Q: How does a small helical protein grip a surface where aromatic and aliphatic patches lie among charged side chains and exposed backbone? It has to cover the greasy parts while giving the polar groups partners. Here the target is a putative tail fiber assembly protein from Yersinia, and the design is a 74-residue minibinder with three helices.

Target sequence: MTTYIYSAKNNAFFPVDYLDDYSHWDLSDAVEVSDGVAMEFMGGAPIGKVRAAGVDGHPCWTDKPPALPLSDDELASLARQYRDAFIVATDNMMVSDYSIDDIPLTSTQRTELTVTRAAYRSWPTLAGWPLIELPVIGESDKSRWLLIEAVNNGYVVPEWPPEFR

Starting binder: SKKELTDKLYDLIEKGNKLIGQGDDIDTGMLLDVFTQHNMLLKEFEKKYGDDKKLKKIFEKNLRRFEKVVEKHR

Structure prediction before any mutation:
């Protein structure tokens, strides 16, 4: 069963039923892959691995290159920037008449907003900072609206902390 | 269900945003995979729930954004 083809040149999967959407890509090297292979390699990579093209033209997992080391000061500065990005992206939501599509935030949404912002503001006080995960946004149905609204206002969720071997 | 489909689309938006947030080291192949999966689910969303214009706009906006980033870095 084939839903996707894999192109080693592009290190990417392309949907068989919608190849016309990719007419500007060179897929001359693409091979059929089973749905099991596509599910594995289009999903999350194993820890410390990254997808690469194997010599046989099929996907494989290879060791992730080590990140360039950052000083403690650089790590702390970057962590603060990531914390600040969320706060800045949600600052306008704090006004009392903020609305989404002309519907004001509910009291539950305002509580979720303030609790999440408080978690971000206190994040640098946590043990192991700066090399700990950012507080979660949108993990549950209740808080997903906040992630969506932040993203729609330009927030880009960073990858943090950096992976180390 | 509608909830299951929209949850999958939002999960892809989160994944794509994390990939884009890596700056100069964007894994273009993985971002293209996110675009492709998002596009396929959006076609299903439009077929089944296309009268929800608000969600359609959100998902189309993010699809276009992922496409632009992929094209910039391919």
């Amino acid at each position: 069963m084939t839903t996707y083809i894999y192109s080693a040149k592009n290190n990417a999967f392309f949907p068989v039923d919608y190849l016309d959407d990719y007419s500007h890509w060179d897929l001359s090297d693409a091979v059929e892959v089973s749905d099991g292979v596509a599910m594995e390699f289009m999903g999350g990579a194993p820890i410390g691995k990254v997808r690469a093209a194997g010599v046989d033209g099929h996907p494989c997992w290879t060791d992730k290159p080590p990140a360039l080391p950052l000083s403690d000061d650089e790590l702390a500065s970057l962590a603060r920037q990531y914390r600040d990005a969320f706060i800045v992206a949600t600052d306008n939501m704090m006004v009392s008449d903020y609305s989404i599509d002309d519907i004001p935030l509910t009291s539950t949404q305002r509580t979720e907003l303030t609790v999440t912002r408080a978690a971000y503001r206190s994040w640098p006080t946590l043990a192991g900072w700066p090399l700990i995960e950012l507080p979660v946004i949108g993990e549950s149905d209740k808080s997903r609206w906040l992630l969506i609204e932040a993203v729609n206002n330009g927030y880009v969720v960073p990858e943090w902390p950096p992976e180390f071997r | 269900s509608k909830k299951e489909l929209t949850d999958k689309l939002y999960d892809l938006i989160e994944k794509g945003n994390k990939l884009i947030g890596q700056g100069d080291d964007i894994d273009t192949g993985m971002l293209l995979d996110v675009f492709t999966q998002h596009n396929m689910l959006l076609k299903e969303f439009e077929k089944k729930y296309g009268d929800d214009k608000k969600l359609k706009k959100i998902f189309e906006k993010n699809l276009r954004r992922f496409e632009k980033v992929v094209e910039k870095h391919r």

A: Every structure and every effect on binding discussed here is computed, with none measured. Each mutant is compared with the reference, the best design so far, which at first is the starting binder.

Q: What does Met30Leu do in the binder's second helix, where methionine rests against target Arg51?

A: It is predicted to be tolerated, without improving on the reference, so Met30 stays. Leucine only grazes Arg51, which suggests that this packing contributes little.

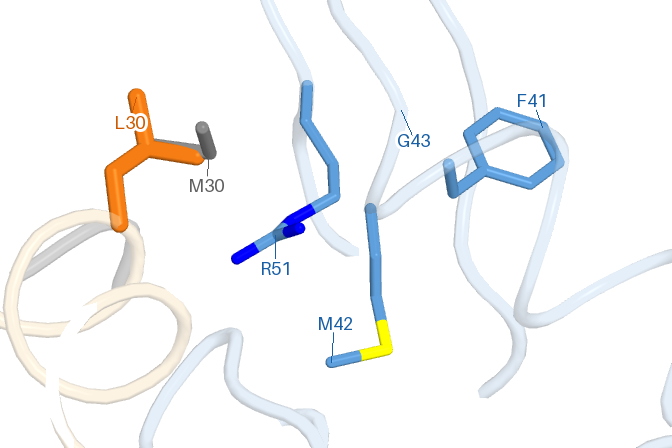
Met30Leu near target Phe41, Met42, Gly43 and Arg51, with the old side chain gray, the new one orange and target residues blue. The close-ups each come from a single predicted structure, whose polar contacts are dashed; the discussion ignores those that don't recur across predictions.

Q: In the first helix, Asn17 lies against target Val151 and Val157. How does Asn17Gln fare?

A: Predicted affinity is higher, and this mutant becomes the reference. Glutamine meets the same valines, so the contacts offer no clear explanation. Its extra methylene may let the side chain settle against them more comfortably.

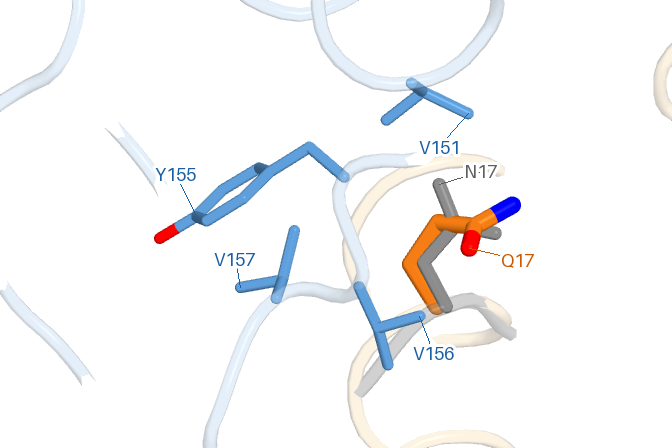
Asn17Gln beside target Val151, Tyr155, Val156 and Val157.

Q: Phe35 in the second helix leans on target Tyr22. What about Phe35Tyr?

A: Predicted affinity is about the same, and Phe35 stays. The ring still meets Tyr22, while binder Ile58 loses contact with target Ile148. The added hydroxyl seems to bring nothing useful.

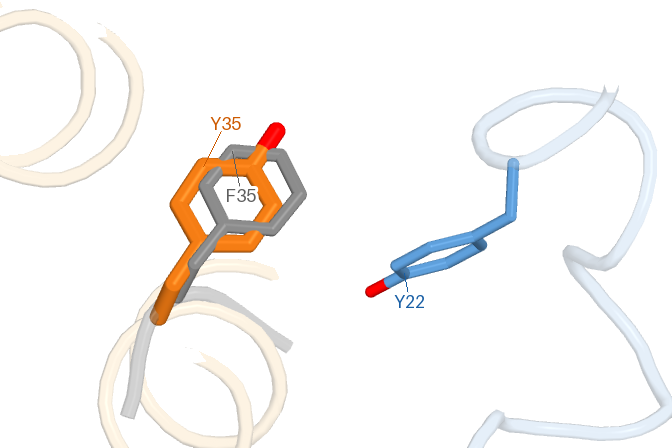
Phe35Tyr next to target Tyr22.

Q: In the current reference, Met30 only brushes target Phe41, Gly43 and Arg51. What happens with Met30Asn?

A: It performs on a par with the reference in silico and is not kept. Asparagine hydrogen-bonds to Arg51, but that bond may simply replace ones both groups would make with water.

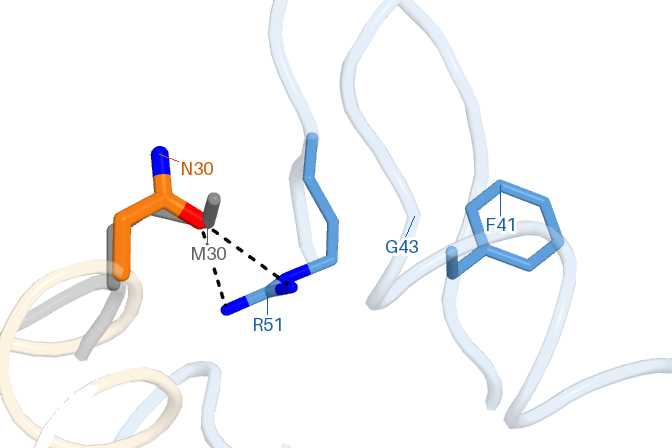
Met30Asn with target Phe41, Gly43 and Arg51.

Q: Asp33, in the second helix, hydrogen-bonds to the backbone of target Phe13, touches Met42 and forms a salt bridge with Arg51. What does Asp33Glu do?

A: It is predicted to be severely damaging, so Asp33 stays. No reliable bound arrangement emerges, leaving no new contacts to describe. Since the charge is unchanged, length is the likely problem: an extra methylene may stop the carboxylate from meeting backbone and arginine together.

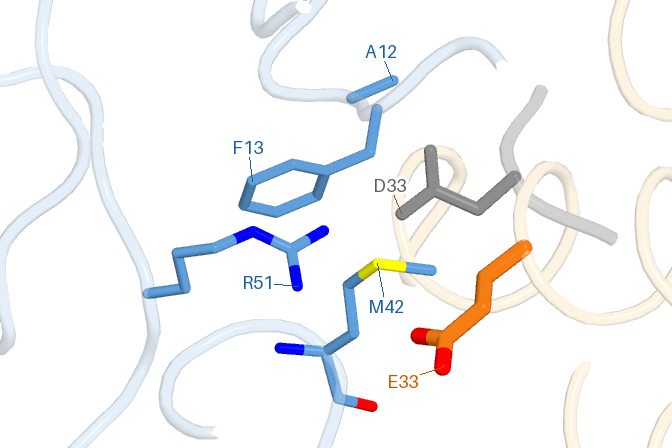
Asp33Glu among target Ala12, Phe13, Met42 and Arg51.

Q: Further along that helix, Lys43 lies against target Tyr18. How does Lys43Val compare?

A: It underperforms in silico and is dropped. Valine scarcely reaches Tyr18. Binder Phe35 and Thr36 lose their packing on target Tyr22, and binder Gln22 loses its hydrogen bond to target Glu159, although binder Tyr10 and Met30 gain contacts with target Ser143 and Arg51, respectively. Lysine's flexible reach and charge probably suit this spot near target Asp21, and valine is also a poorer helix former.

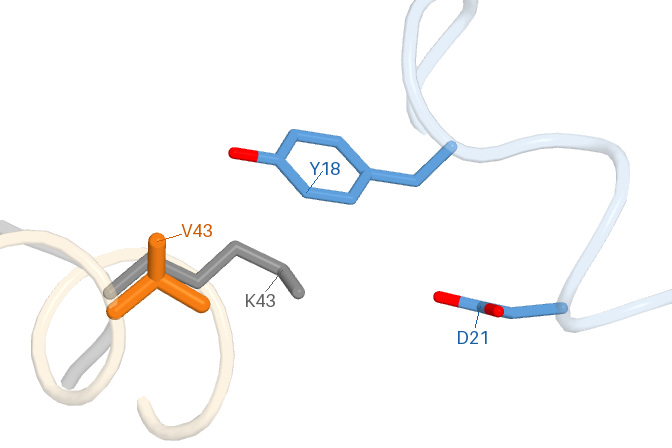
Lys43Val near target Tyr18 and Asp21.

Q: Glu71 in the third helix makes glancing contact with target Trp25. What comes of reversing its charge with Glu71Arg?

A: The change is predicted to be tolerated, and the reference stands. Arginine skims target His24, and binder Leu32 gains contact with target Tyr22. Neither charge appears to be preferred here.

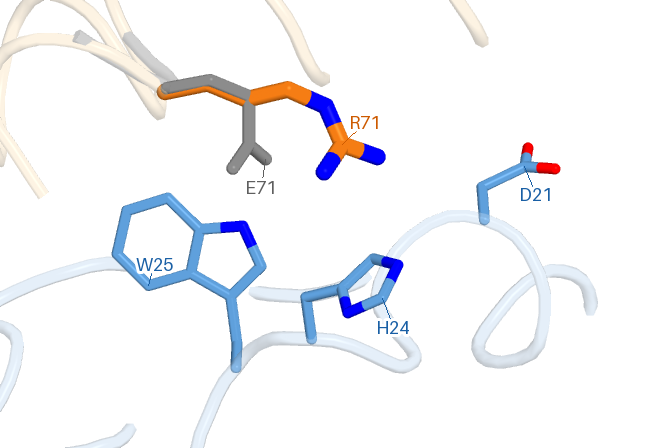
Glu71Arg beside target Asp21, His24 and Trp25.

Q: And the opposite reversal, Arg65Glu? That third-helix arginine lightly touches target Val151, Tyr155 and Val156.

A: Predicted affinity hardly moves, so Arg65 remains. Glutamate finds no lasting partner, and binder Gln22 loses its hydrogen bond to target Glu159. These interactions seem dispensable.

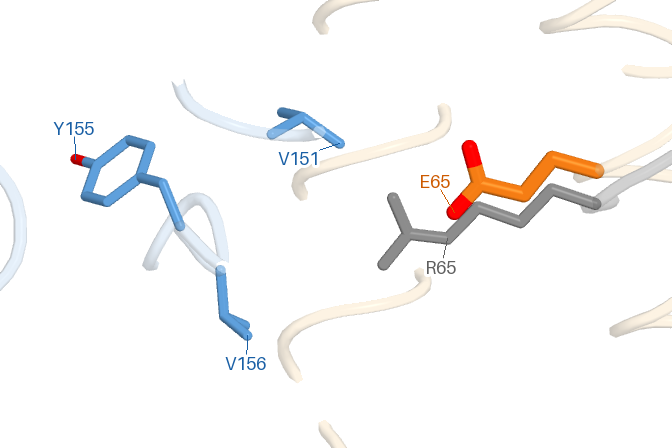
Arg65Glu with target Val151, Tyr155 and Val156.

Q: Leu32 in the second helix nestles against target Ala12, Phe14 and Trp25. What does Leu32Ala do?

A: Predicted affinity is lower, and leucine is retained. Alanine keeps only the Trp25 contact, while binder Met40 shifts from target Tyr18 to Thr2. A methyl group is probably too small to cover this hydrophobic patch.

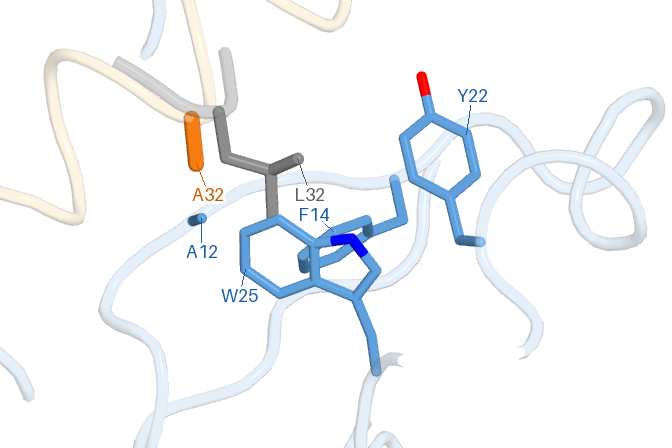
Leu32Ala among target Ala12, Phe14, Tyr22 and Trp25.

Q: Returning to Lys43 and its contact with target Tyr18, what about Lys43Phe?

A: This mutant underperforms by a wide margin in silico and is discarded. Its placement on the target is too uncertain to read contacts from. Together with valine, it suggests that hydrophobic character cannot stand in for a flexible, positively charged side chain here, even beside a tyrosine.

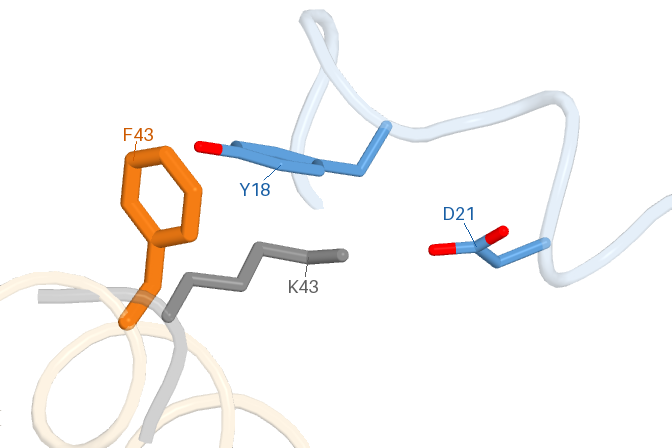
Lys43Phe near target Tyr18 and Asp21.

Q: Asp7 in the first helix just reaches target Arg144. How does Asp7Glu fare?

A: It is predicted to be neutral and is not adopted. Glutamate makes no persistent target contact, and binder Thr36 loses its packing against target Tyr22. Position 7 seems too peripheral for the extra length to matter.

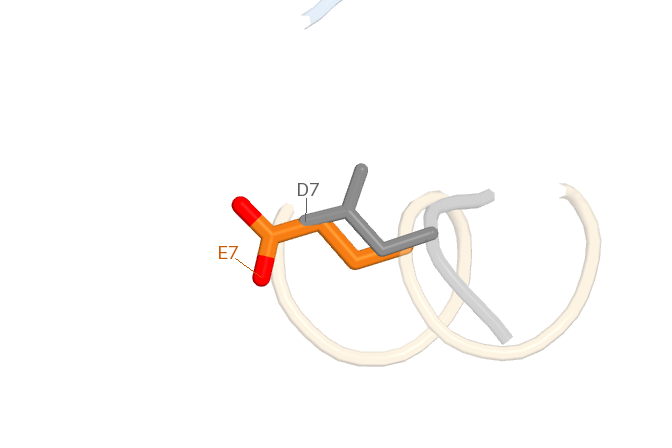
Asp7Glu, with no target residue close enough to be drawn.

Q: What about Asp33Pro, at the aspartate that engages the target's Phe13 backbone, Met42 and Arg51?

A: Predicted affinity is far lower, and Asp33 again stays. The complex cannot be modelled with confidence. Proline removes the carboxylate and may distort the helix. As with glutamate, the likely cost is losing a precisely placed acidic group.

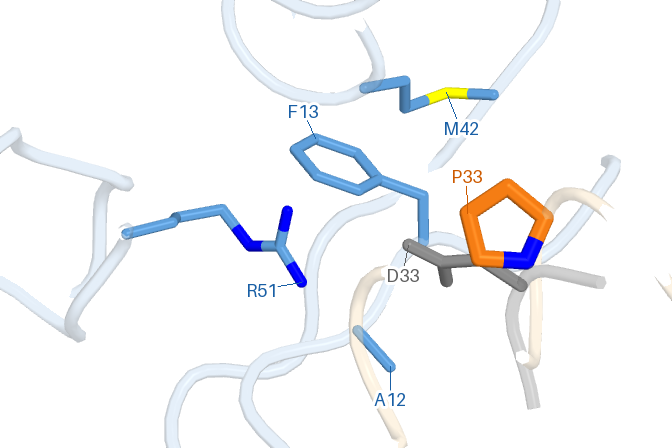
Asp33Pro among target Ala12, Phe13, Met42 and Arg51.

Q: The binder ends in a loop residue, Arg74, which hydrogen-bonds to the backbone of target His24 and rests on Trp25. What does Arg74His do?

A: It is predicted to be tolerated, with no change of reference. Histidine keeps the Trp25 contact without the hydrogen bond, so that bond probably adds little at the chain's end.

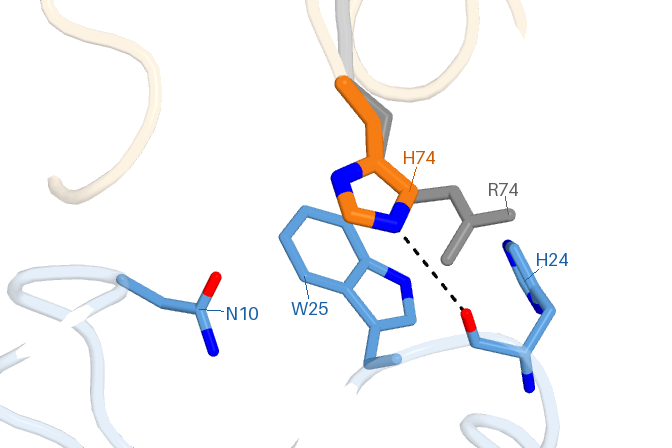
Arg74His beside target Asn10, His24 and Trp25.

Q: Tyr10 in the first helix sits against target Arg144 and Ile148. How does Tyr10Ile compare?

A: It outperforms the reference in silico and replaces it, carrying Gln17 along. Isoleucine keeps the same partners. Elsewhere, binder Thr36 gains contact with target Phe14, binder Asn39 hydrogen-bonds to target Tyr22, and binder Lys54 reaches target Ile100. Binder Ile13 and Met40 lose contact with target Ile148 and Tyr4, respectively, and Thr36 loses its hydrogen bond to Tyr22. The smaller side chain may let the binder seat differently, though no single contact explains the gain.

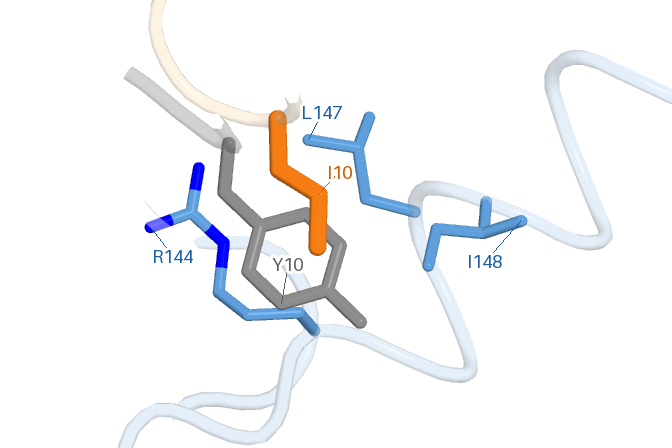
Tyr10Ile with target Arg144, Leu147 and Ile148.

Q: Ile58 in the third helix touches target Ile148 and Asn152. What happens with Ile58Phe?

A: The change is predicted to be strongly advantageous, and it joins Ile10 and Gln17 in a new reference. Phenylalanine keeps those contacts and also reaches target Val151. Its broad ring probably shields more of this target helix's nonpolar face from water.

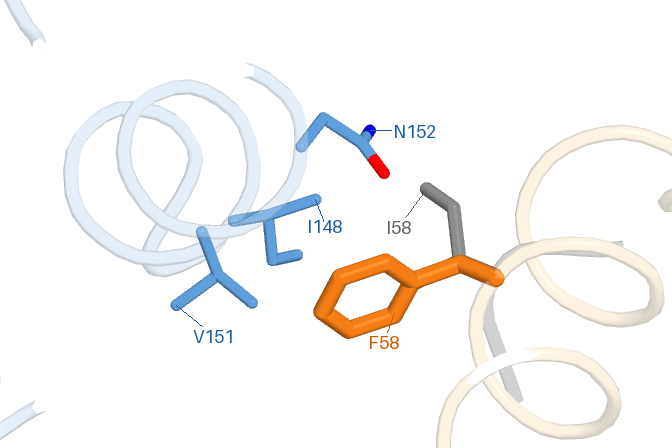
Ile58Phe against target Ile148, Val151 and Asn152.

Q: Lys18 in the first helix runs along target Val157, Pro158 and Glu159. What about Lys18Gln?

A: Predicted affinity is essentially unchanged, so Lys18 stays. Glutamine preserves the packing and hydrogen-bonds to the Pro158 backbone, while binder Glu14 gains contact with Val157. The new bond may only offset the loss of a positive charge near Glu159.

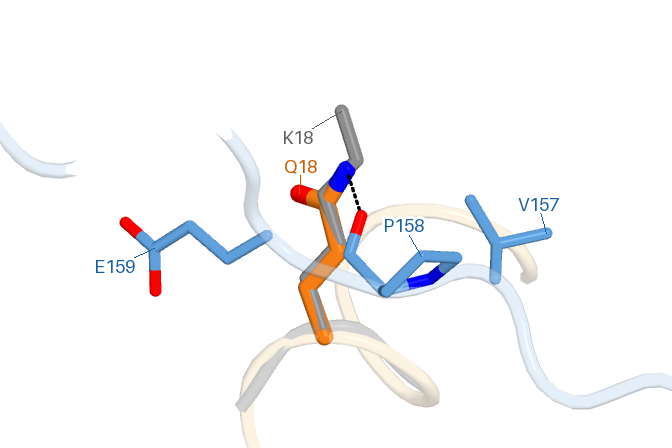
Lys18Gln alongside target Val157, Pro158 and Glu159.

Q: Gly29 in the second helix hydrogen-bonds through its backbone to target Arg51. How does Gly29Tyr fare?

A: It is predicted to be highly damaging, and glycine is kept. Tyrosine lies against target Asn11, and the backbone bond to Arg51 disappears. Binder Asp33 also loses its bond to the target's Phe13 backbone, and binder Met40 moves from target Thr2 to Tyr4. The ring likely holds the helix away from a surface that glycine lets it approach closely.

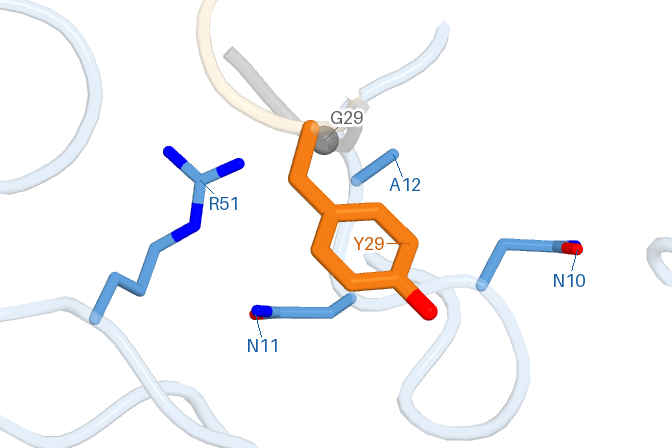
Gly29Tyr near target Asn10, Asn11, Ala12 and Arg51.

Q: Lys54 in the third helix contacts target Ile100 and Asp101. What does Lys54Ser do?

A: It roughly matches the reference in silico and is not carried forward. Serine trades the packing for a hydrogen bond to Asp101, apparently an even exchange.

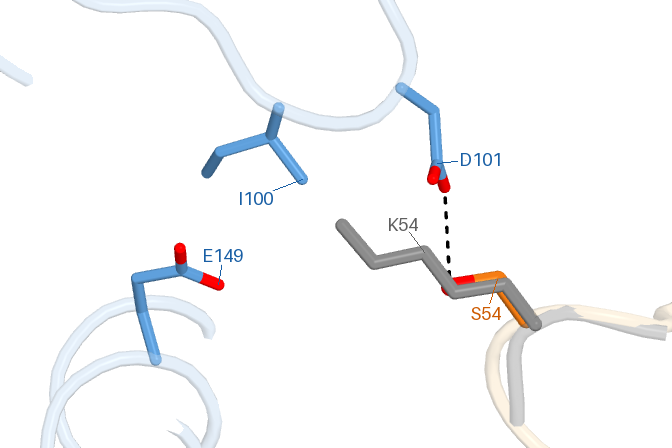
Lys54Ser with target Ile100, Asp101 and Glu149.

Q: Phe58 now covers target Ile148, Val151 and Asn152. How does Phe58Asn compare?

A: Predicted affinity is lower, so Phe58 stays. Asparagine touches Ile148 and hydrogen-bonds to Asn152, but no longer reaches Val151. Binder Gln17 loses a hydrogen bond to the target's Val157 backbone, and binder Lys18 loses contact with target Glu159. Both isoleucine and asparagine trail phenylalanine, which suggests that broad nonpolar coverage matters more here than a polar bond.

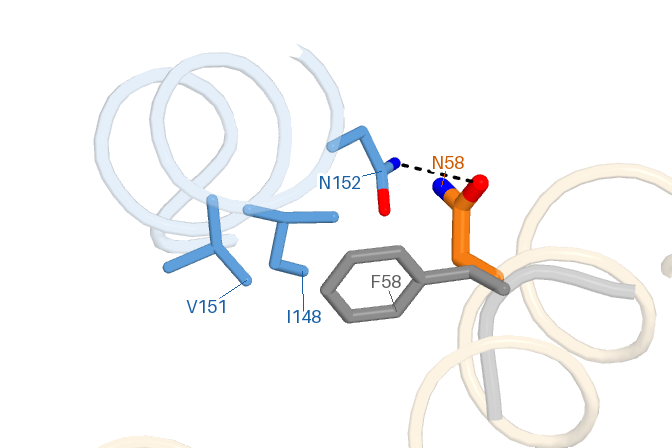
Phe58Asn against target Ile148, Val151 and Asn152.

Q: Which design is best overall?

A: It is the one with Tyr10Ile + Asn17Gln + Ile58Phe. Its predicted affinity is far higher than the starting binder's, and its interface is modelled with confidence.

Final binder: SKKELTDKLIDLIEKGQKLIGQGDDIDTGMLLDVFTQHNMLLKEFEKKYGDDKKLKKFFEKNLRRFEKVVEKHR

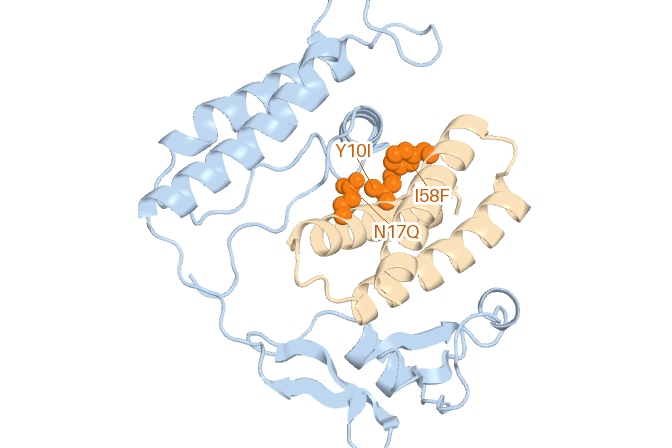
The whole final complex, with the target pale blue, the binder pale orange and the side chains that differ from the start as orange spheres.

Q: What does this target want from a binder?

A: Against the target helix bearing Ile148 and Val151, the predictions favor nonpolar side chains sized to their positions: compact isoleucine at binder position 10 and a phenylalanine ring at 58. Nearby they favor glutamine at 17, which in the final model hydrogen-bonds to the backbone of target Tyr155 and Val157.

On the binder's second helix, they favor keeping glycine at 29 for close approach, leucine at 32 for the patch around target Phe14 and Trp25, and aspartate at 33 for the target's Phe13 backbone and Arg51. Lysine suits 43, where the final model has it resting on target Tyr18 and forming a salt bridge with Asp21.

The changes tried at binder positions 7, 18, 30, 35, 54, 65, 71 and 74 make little predicted difference, even when they add a hydrogen bond. The predictions argue against a bulky ring at 29, trimming 32 to alanine, lengthening or removing the acid at 33, a hydrophobic replacement at 43, and a small polar side chain at 58.